Designing an antibody Fv against a Pseudomonas NIPSNAP family protein

The site on this NIPSNAP family protein from Pseudomonas is a largely helical surface where acidic and basic side chains lie among hydrophobic ones. A binder has to cover the nonpolar patches without leaving the neighbouring charges stranded. All structures and binding effects described here are computed, not measured.

Target sequence: MITCHVRYIIDPYQLDAFERYARAWIPVVTKMGGQHHGYFLPAEGANNVAYCLFSFSSFADYERYRQETAVDPECVRLVEDASELKFIVSYERSFLRPLLG

Starting Fv: VH: EVQLQQSGAELVRPGALVKLSCKASGFDIKHRSIHWVKQRPEQGLEWIGRIFALFEFIIYDPKFQGKASITADTSSNTAYLQLSSLTSEDTAVYYCARDVRKKKPFNIAYWGQGTSVTVSS VL: DIQMTQSPASLSVSVGETVTITCRASENINNRLAWYQQKQGKSPQLLVYAASNLADGVPSRFSGSGSGTQYSLKINSLQSEDFGNYYCQHNKKGSLMTFGGGTKLEIK

The two are predicted to dock like this:
Amino acid sequence: MITCHVRYIIDPYQLDAFERYARAWIPVVTKMGGQHHGYFLPAEGANNVAYCLFSFSSFADYERYRQETAVDPECVRLVEDASELKFIVSYERSFLRPLLG
Amino acid sequence: EVQLQQSGAELVRPGALVKLSCKASGFDIKHRSIHWVKQRPEQGLEWIGRIFALFEFIIYDPKFQGKASITADTSSNTAYLQLSSLTSEDTAVYYCARDVRKKKPFNIAYWGQGTSVTVSS
Amino acid sequence: DIQMTQSPASLSVSVGETVTITCRASENINNRLAWYQQKQGKSPQLLVYAASNLADGVPSRFSGSGSGTQYSLKINSLQSEDFGNYYCQHNKKGSLMTFGGGTKLEIK
């Protein structure tokens, strides 16, 4: 099992847009065989940093997920609209071995 | 069959507000982008913006920020374009349109018949 | 923002002639270019997408070509129904859609 950790730098004045973006991805990950562990939005401290964690059984399953979202019209539009609205400034992905109790 | 049926012609006064409708049939607007395009008399086409109702994302050309408001009602399968503070520059035909994705990025492929808006004193 | 420069602005030609309309983008648009035809009093109709692919129902006398920043629409053996306005449009990812200024194709 692998866990994808994403650290987002976001526009703090567009948190509502980021939240709708994030909510859209949760069911997509689940539908494509992953386990979504949630998005974590700014609360205290930095007002422009958010985190996301989700897991797949293997890197092969993660790669399949990436391939499917790259051709799904709704996922493609979601990514294009995020790019046009610019509520995500940058992000970093890390792949981790999970230790969940 | 994909169709976009637009509301009828509007004759309005300067400073007024108008709301144009675009009723879709043959597809669910919740899952497709609806575009709005302006064409002034004897002029070219201007892209106003688009809405993707599923995620409530609305994108405008900066020239239309504050002038245009794009909304959708997914229960009635209808998109709307609202134009505020009308001037003679807003006299135009307004088209709604749907895109498709064939091979590359989305392309506008299905157009409504247009709604004529005339702003007169 | 990507500017689309379309030429010529108008063209007077006879039925049976061959016509070429050009469109120049201010930057590489990676073949993400469409052509539209608008006949008088009608809505625009998609002719070409992705620079060179004909939309369904478009006659084979139409063809699109080009790459990078320069694109063309060619009409062979022009028919009486081909007169009207033609517009190019880019749809490059990460940029707002823009139309070219148009080309009016008139009977000579």

Numbering is sequential along each chain. Binder residues are marked VH or VL, and unmarked residues belong to the target. Each design is built from, and compared with, the best design so far, which at first is the starting Fv.

1. What does VH Phe55Leu/Glu56Asp do in CDR-H2? Prediction: affinity decreases sharply. VH Phe55 lies against the target's Ala24 and Leu78, while VH Glu56 only grazes Arg20. The variant has no reliable pose, so its contacts are unknown. Shrinking the ring may loosen the hydrophobic fit, but the shorter acid could also matter.

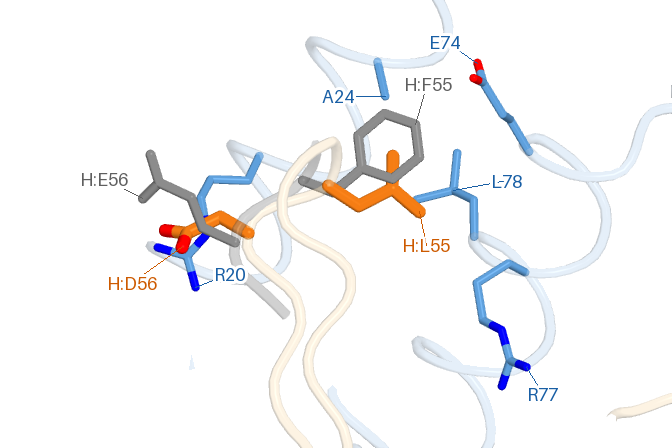
VH Phe55Leu/Glu56Asp overlaid on the earlier pose near Arg20, Ala24 and Leu78, with old side chains gray, new ones orange and target residues blue. Only one of the repeated predictions is pictured each time, with dashes for its possible hydrogen bonds; the description keeps to bonds found in a majority of the models.

2. How does VH Ser33Trp/Arg50Gln/Leu54Arg/Phe57Leu fare? Prediction: binding is greatly reduced, and the binder cannot be placed with confidence. The mutations disturb the VH Ser33 hydrogen bond to Arg77, the VH Arg50 salt bridge to Asp81 and the VH Leu54 contact with Glu74. They also remove the VH Phe57 ring from a patch including Tyr21, Leu78, Leu85 and Phe87. No single cause can be picked out.

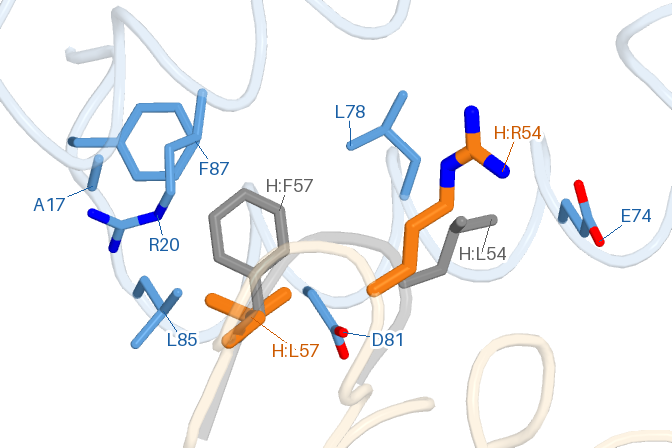
VH Phe57Leu and Leu54Arg overlaid on the earlier pose near Glu74, Leu78, Leu85 and Phe87.

3. What follows from VL Lys93Leu/Leu96Pro in CDR-L3? Prediction: a large drop in affinity, with no dependable pose. VL Lys93 rests against Glu80, and leucine removes a positive charge beside that acid. VL Leu96 has no lasting target contact, but proline restricts the backbone and might reshape the loop.

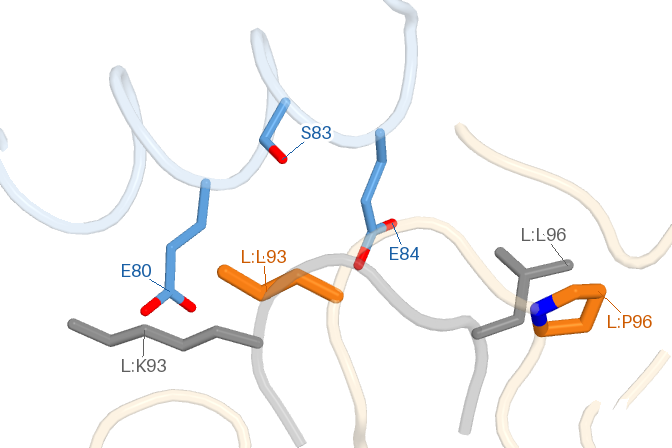
VL Lys93Leu/Leu96Pro beside Glu80, Ser83 and Glu84.

4. What is the effect of VH Ser33Glu/Phe57Leu? Prediction: binding is much weaker, and the pose is uncertain. Glutamate could in principle pair with Arg77, but it may be too long for the place where serine makes its hydrogen bond. Leucine may also fill the hydrophobic patch less well than VH Phe57.

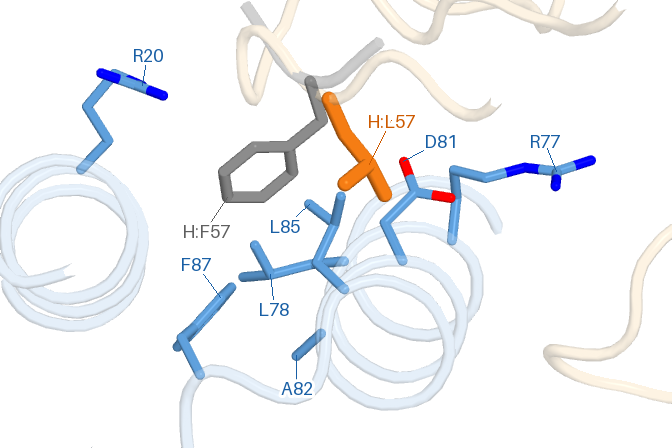
VH Phe57Leu overlaid on the earlier pose near Leu78, Asp81, Leu85 and Phe87.

5. What about VH Phe57Arg with VL Gly94Gln? Prediction: affinity falls steeply, and no trustworthy pose emerges. Although Asp81 is nearby, arginine would bring a charge into mostly nonpolar surroundings next to Arg20. VL Gly94 only skims Ser83 and Glu84, and adding a side chain there might crowd the loop.

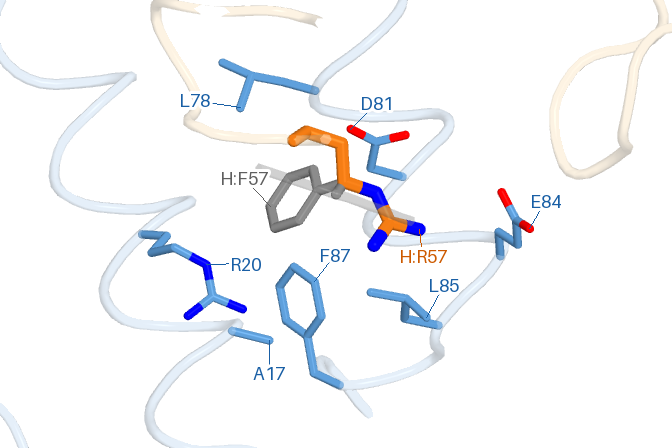
VH Phe57Arg among Arg20, Leu78, Asp81, Leu85 and Phe87.

6. How does VH Arg50Gly/Phe52Asp affect binding? Prediction: it is strongly reduced, with the binder's position unresolved. Glycine cannot keep the salt bridge to Asp81. VH Phe52 covers Glu74 and Arg77, and aspartate would give up that surface while putting one acid beside another.

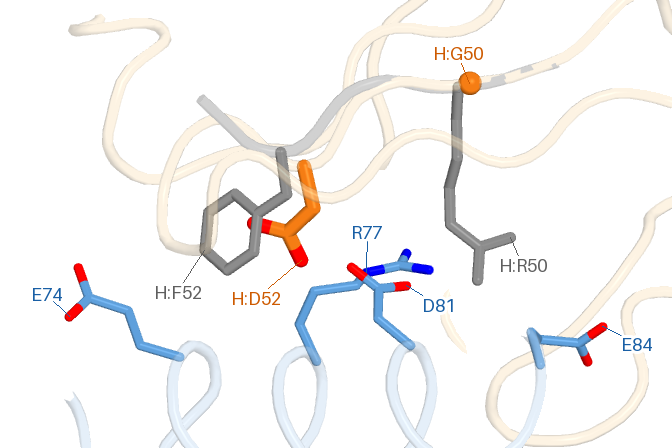
VH Arg50Gly/Phe52Asp overlaid on the earlier pose near Glu74, Arg77 and Asp81.

7. What happens with VH Arg50Asn/Glu56Trp? Prediction: affinity decreases greatly, again without a credible pose. Asparagine lacks the reach and charge that VH Arg50 offers Asp81. Tryptophan replaces an acid near Arg20 with a bulky ring, which may add to the cost.

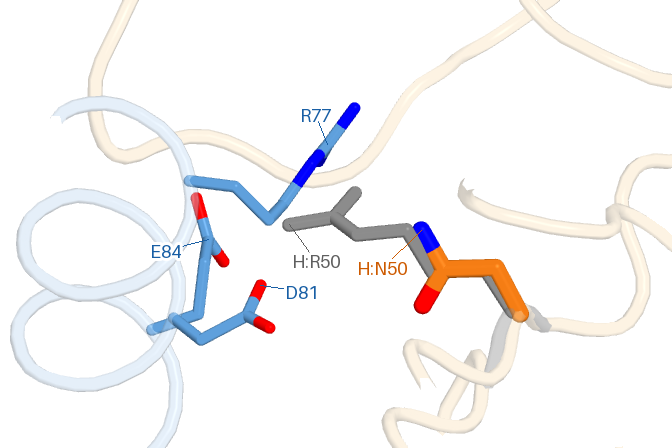
VH Arg50Asn overlaid on the earlier pose near Arg77, Asp81 and Glu84.

8. Where does VH Arg50Gln/Ile59Asn lead? Prediction: to much weaker binding and an ill-defined complex. Glutamine removes a positive charge lying close to Arg77, but also the salt bridge to Asp81, which may be worth more than the repulsion costs. Asparagine meanwhile turns the VH Ile59 contact with Asp81 and Leu85 polar.

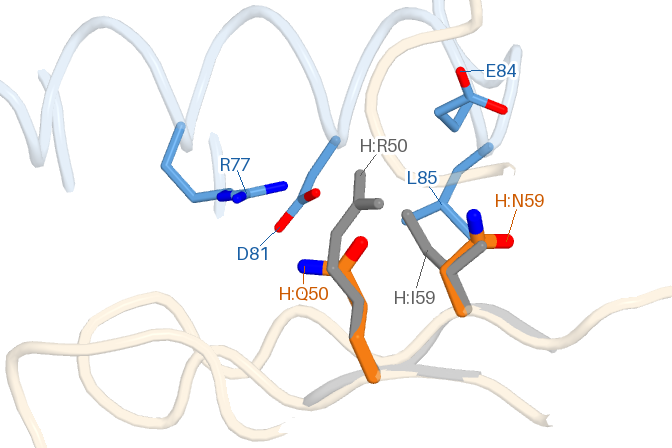
VH Arg50Gln/Ile59Asn overlaid on the earlier pose near Arg77, Asp81 and Leu85.

9. What does VH Ser33Trp/Arg50Asp/Leu54Lys/Phe106Trp do? Prediction: binding is severely reduced, and no firm pose is found. Aspartate at VH 50 would face Asp81 with a like charge, and lysine would replace a nonpolar contact with Glu74. The tryptophans may crowd Arg77, which both VH Ser33 and VH Phe106 touch, the latter along with Val76 and Glu80.

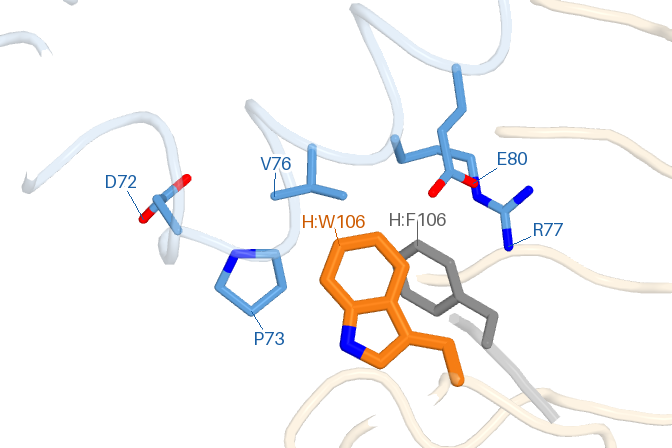
VH Phe106Trp overlaid on the earlier pose near Val76, Arg77 and Glu80.

10. How does VH Phe52Ile/Leu54Val/Phe57Leu/Arg101Tyr compare? Prediction: affinity is far lower, with the pose in doubt. Three CDR-H2 side chains stay hydrophobic but shrink, possibly leaving gaps over Glu74, Arg77 and Leu78. The effect of replacing VH Arg101, which touches Val76, cannot be separated from theirs.

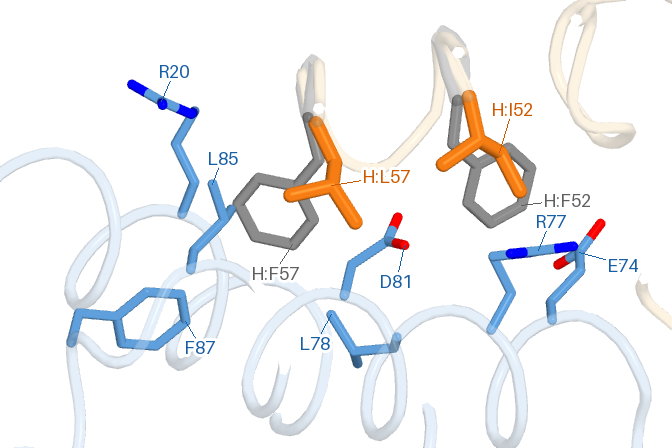
VH Phe57Leu and Phe52Ile overlaid on the earlier pose near Glu74, Arg77, Leu78 and Leu85.

11. What follows from VH Arg101Leu with VL Leu96Thr? Prediction: affinity increases, making this the best design so far. VH Leu101 keeps the contact with Val76, and an uncharged side chain plausibly suits that valine better. VL Thr96 gains a hydrogen bond from its backbone to Glu84, while VL Lys93 loses touch with Glu80. Either mutation could supply the gain, and both carry forward.

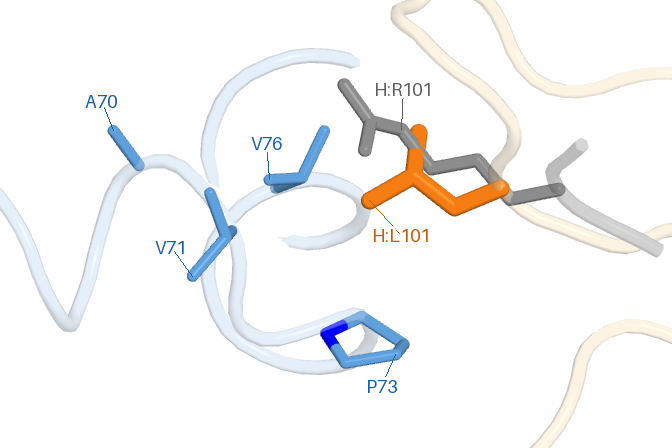
VH Arg101Leu beside Val71, Pro73 and Val76.

12. What is the effect of VH Ile34Met/Leu101Tyr? Prediction: binding is greatly improved, and this becomes the best design so far. VH Tyr101 lies on Pro73 instead of Val76, a pairing that often suits aromatic rings. Nearby, the VH Val100 backbone hydrogen-bonds to Arg77, and VH Pro105 meets Val76 and Arg77. VH Ser33 loses its bond to Arg77, and VH Arg50 no longer presses against that like charge. Neither residue at VH 34 touches the target steadily, so any effect of methionine is probably indirect.

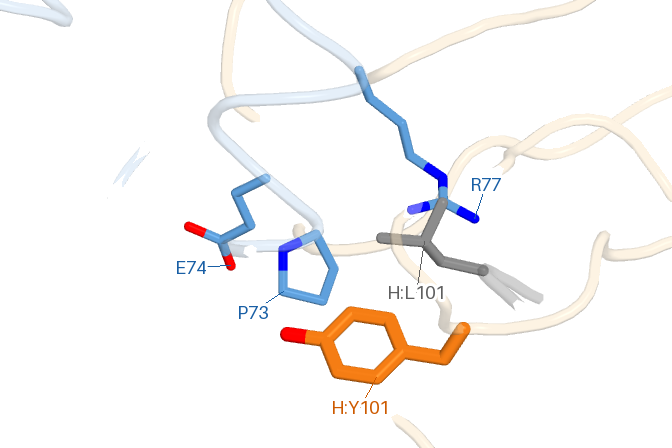
VH Leu101Tyr near Pro73, Glu74 and Arg77, with the old binder overlaid on the new pose.

13. How does VH Phe55Ile/Phe57His/Tyr101Leu/Pro105Leu fare? Prediction: affinity increases, and all four mutations enter the best design so far. The pose shifts. VH His57 trades broad hydrophobic coverage for a hydrogen bond to Asp81, while still touching Leu85. VH Ile55 keeps the backbone bond to Arg20 and the Leu78 contact that phenylalanine had. The restored VH Leu101 now spans Val71, Pro73 and Val76, whereas VH Leu105 gives up proline's contacts. VH Arg32 reaches Pro73, VH Ser33 regains Arg77, and VH Ile59 leaves Asp81 and Leu85. The credit cannot be assigned to any one mutation.

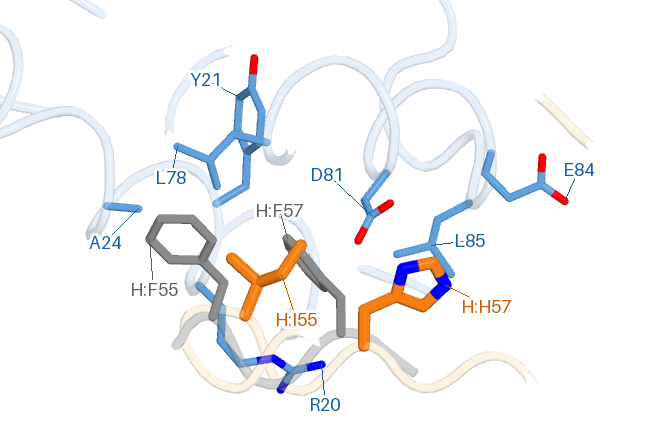
VH Phe57His and Phe55Ile near Arg20, Leu78, Asp81 and Leu85.

14. What happens with VH Ile55Tyr/Phe106Leu? Prediction: binding is greatly reduced. In a shifted pose, VH Tyr55 reaches Tyr21, Leu85 and Phe87 and hydrogen-bonds to the Leu78 backbone, but the bond to Arg20 is gone. VH Leu106 touches only Arg77, where phenylalanine also covered Pro73, Val76 and Glu80. VH His31 loses its hydrogen bond to Glu74, while VH Arg32 pairs with that acid but comes close to Arg77. The new contacts apparently do not repay the losses.

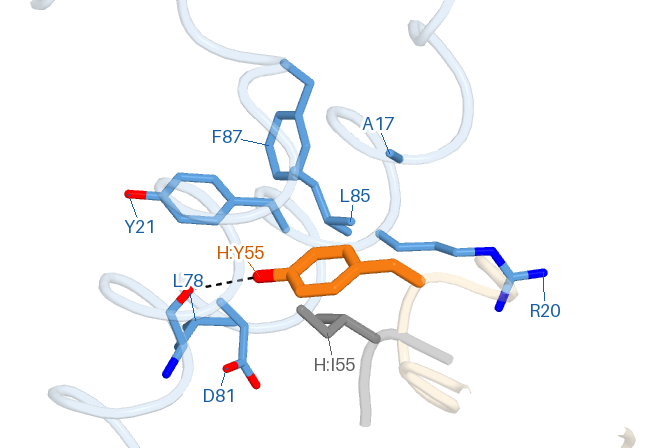
VH Ile55Tyr among Arg20, Tyr21, Leu78, Leu85 and Phe87.

15. What does VH Arg50Gln/Phe106Gln do? Prediction: affinity decreases sharply, and the pose becomes unreliable. The binder gives up both the charge that pairs with Asp81 and the ring that lies across Pro73, Val76, Arg77 and Glu80. Neutral, flexible glutamine probably replaces neither well.

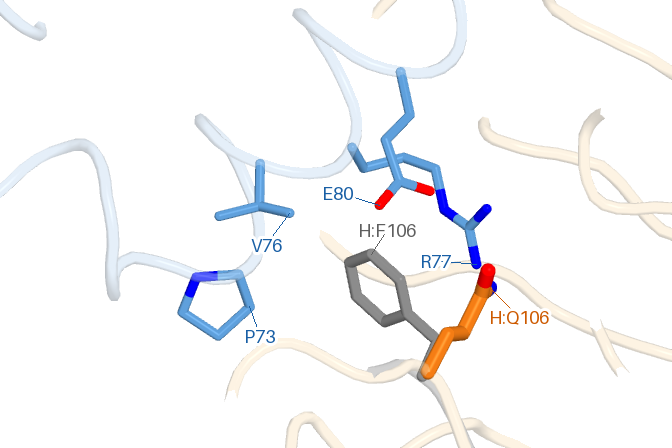
VH Arg50Gln/Phe106Gln's change at position 106, overlaid on the earlier pose near Pro73, Val76, Arg77 and Glu80.

Design 13 is the best overall, with a confidently modelled interface and much higher predicted affinity than the start. It carries VH Ile34Met/Phe55Ile/Phe57His/Arg101Leu/Pro105Leu and VL Leu96Thr.

Final Fv: VH: EVQLQQSGAELVRPGALVKLSCKASGFDIKHRSMHWVKQRPEQGLEWIGRIFALIEHIIYDPKFQGKASITADTSSNTAYLQLSSLTSEDTAVYYCARDVLKKKLFNIAYWGQGTSVTVSS VL: DIQMTQSPASLSVSVGETVTITCRASENINNRLAWYQQKQGKSPQLLVYAASNLADGVPSRFSGSGSGTQYSLKINSLQSEDFGNYYCQHNKKGSTMTFGGGTKLEIK

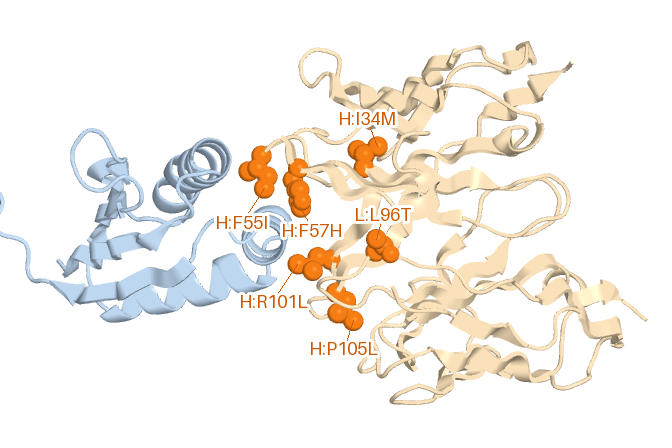
The final complex, with the target pale blue, the binder pale orange and side chains that differ from the start as orange spheres.

What does this target want from a binder? The predictions favor an interface carried mainly by VH, with polar partners for the target's charges. VH Asp99 and VH Ser33 engage Arg77, VH His31 bonds to Glu74, and VH Arg50 and VH His57 meet Asp81. Around them, the favored side chains are phenylalanine at VH 52 and VH 106, leucine at VH 54 by Ala24 and Glu74, and isoleucine or phenylalanine at VH 55 against Leu78. VH 101 does well with leucine or tyrosine on the nonpolar patch around Pro73. At VH 57, a ring, either histidine or phenylalanine, appears preferable to leucine or arginine.

The predictions argue against replacing VH Arg50, VH Phe52 or VH Phe106, enlarging VH Ser33, or putting proline at VL 96. Every design with one of these changes has far lower predicted affinity, though each carries other mutations too, so these cautions remain inferences.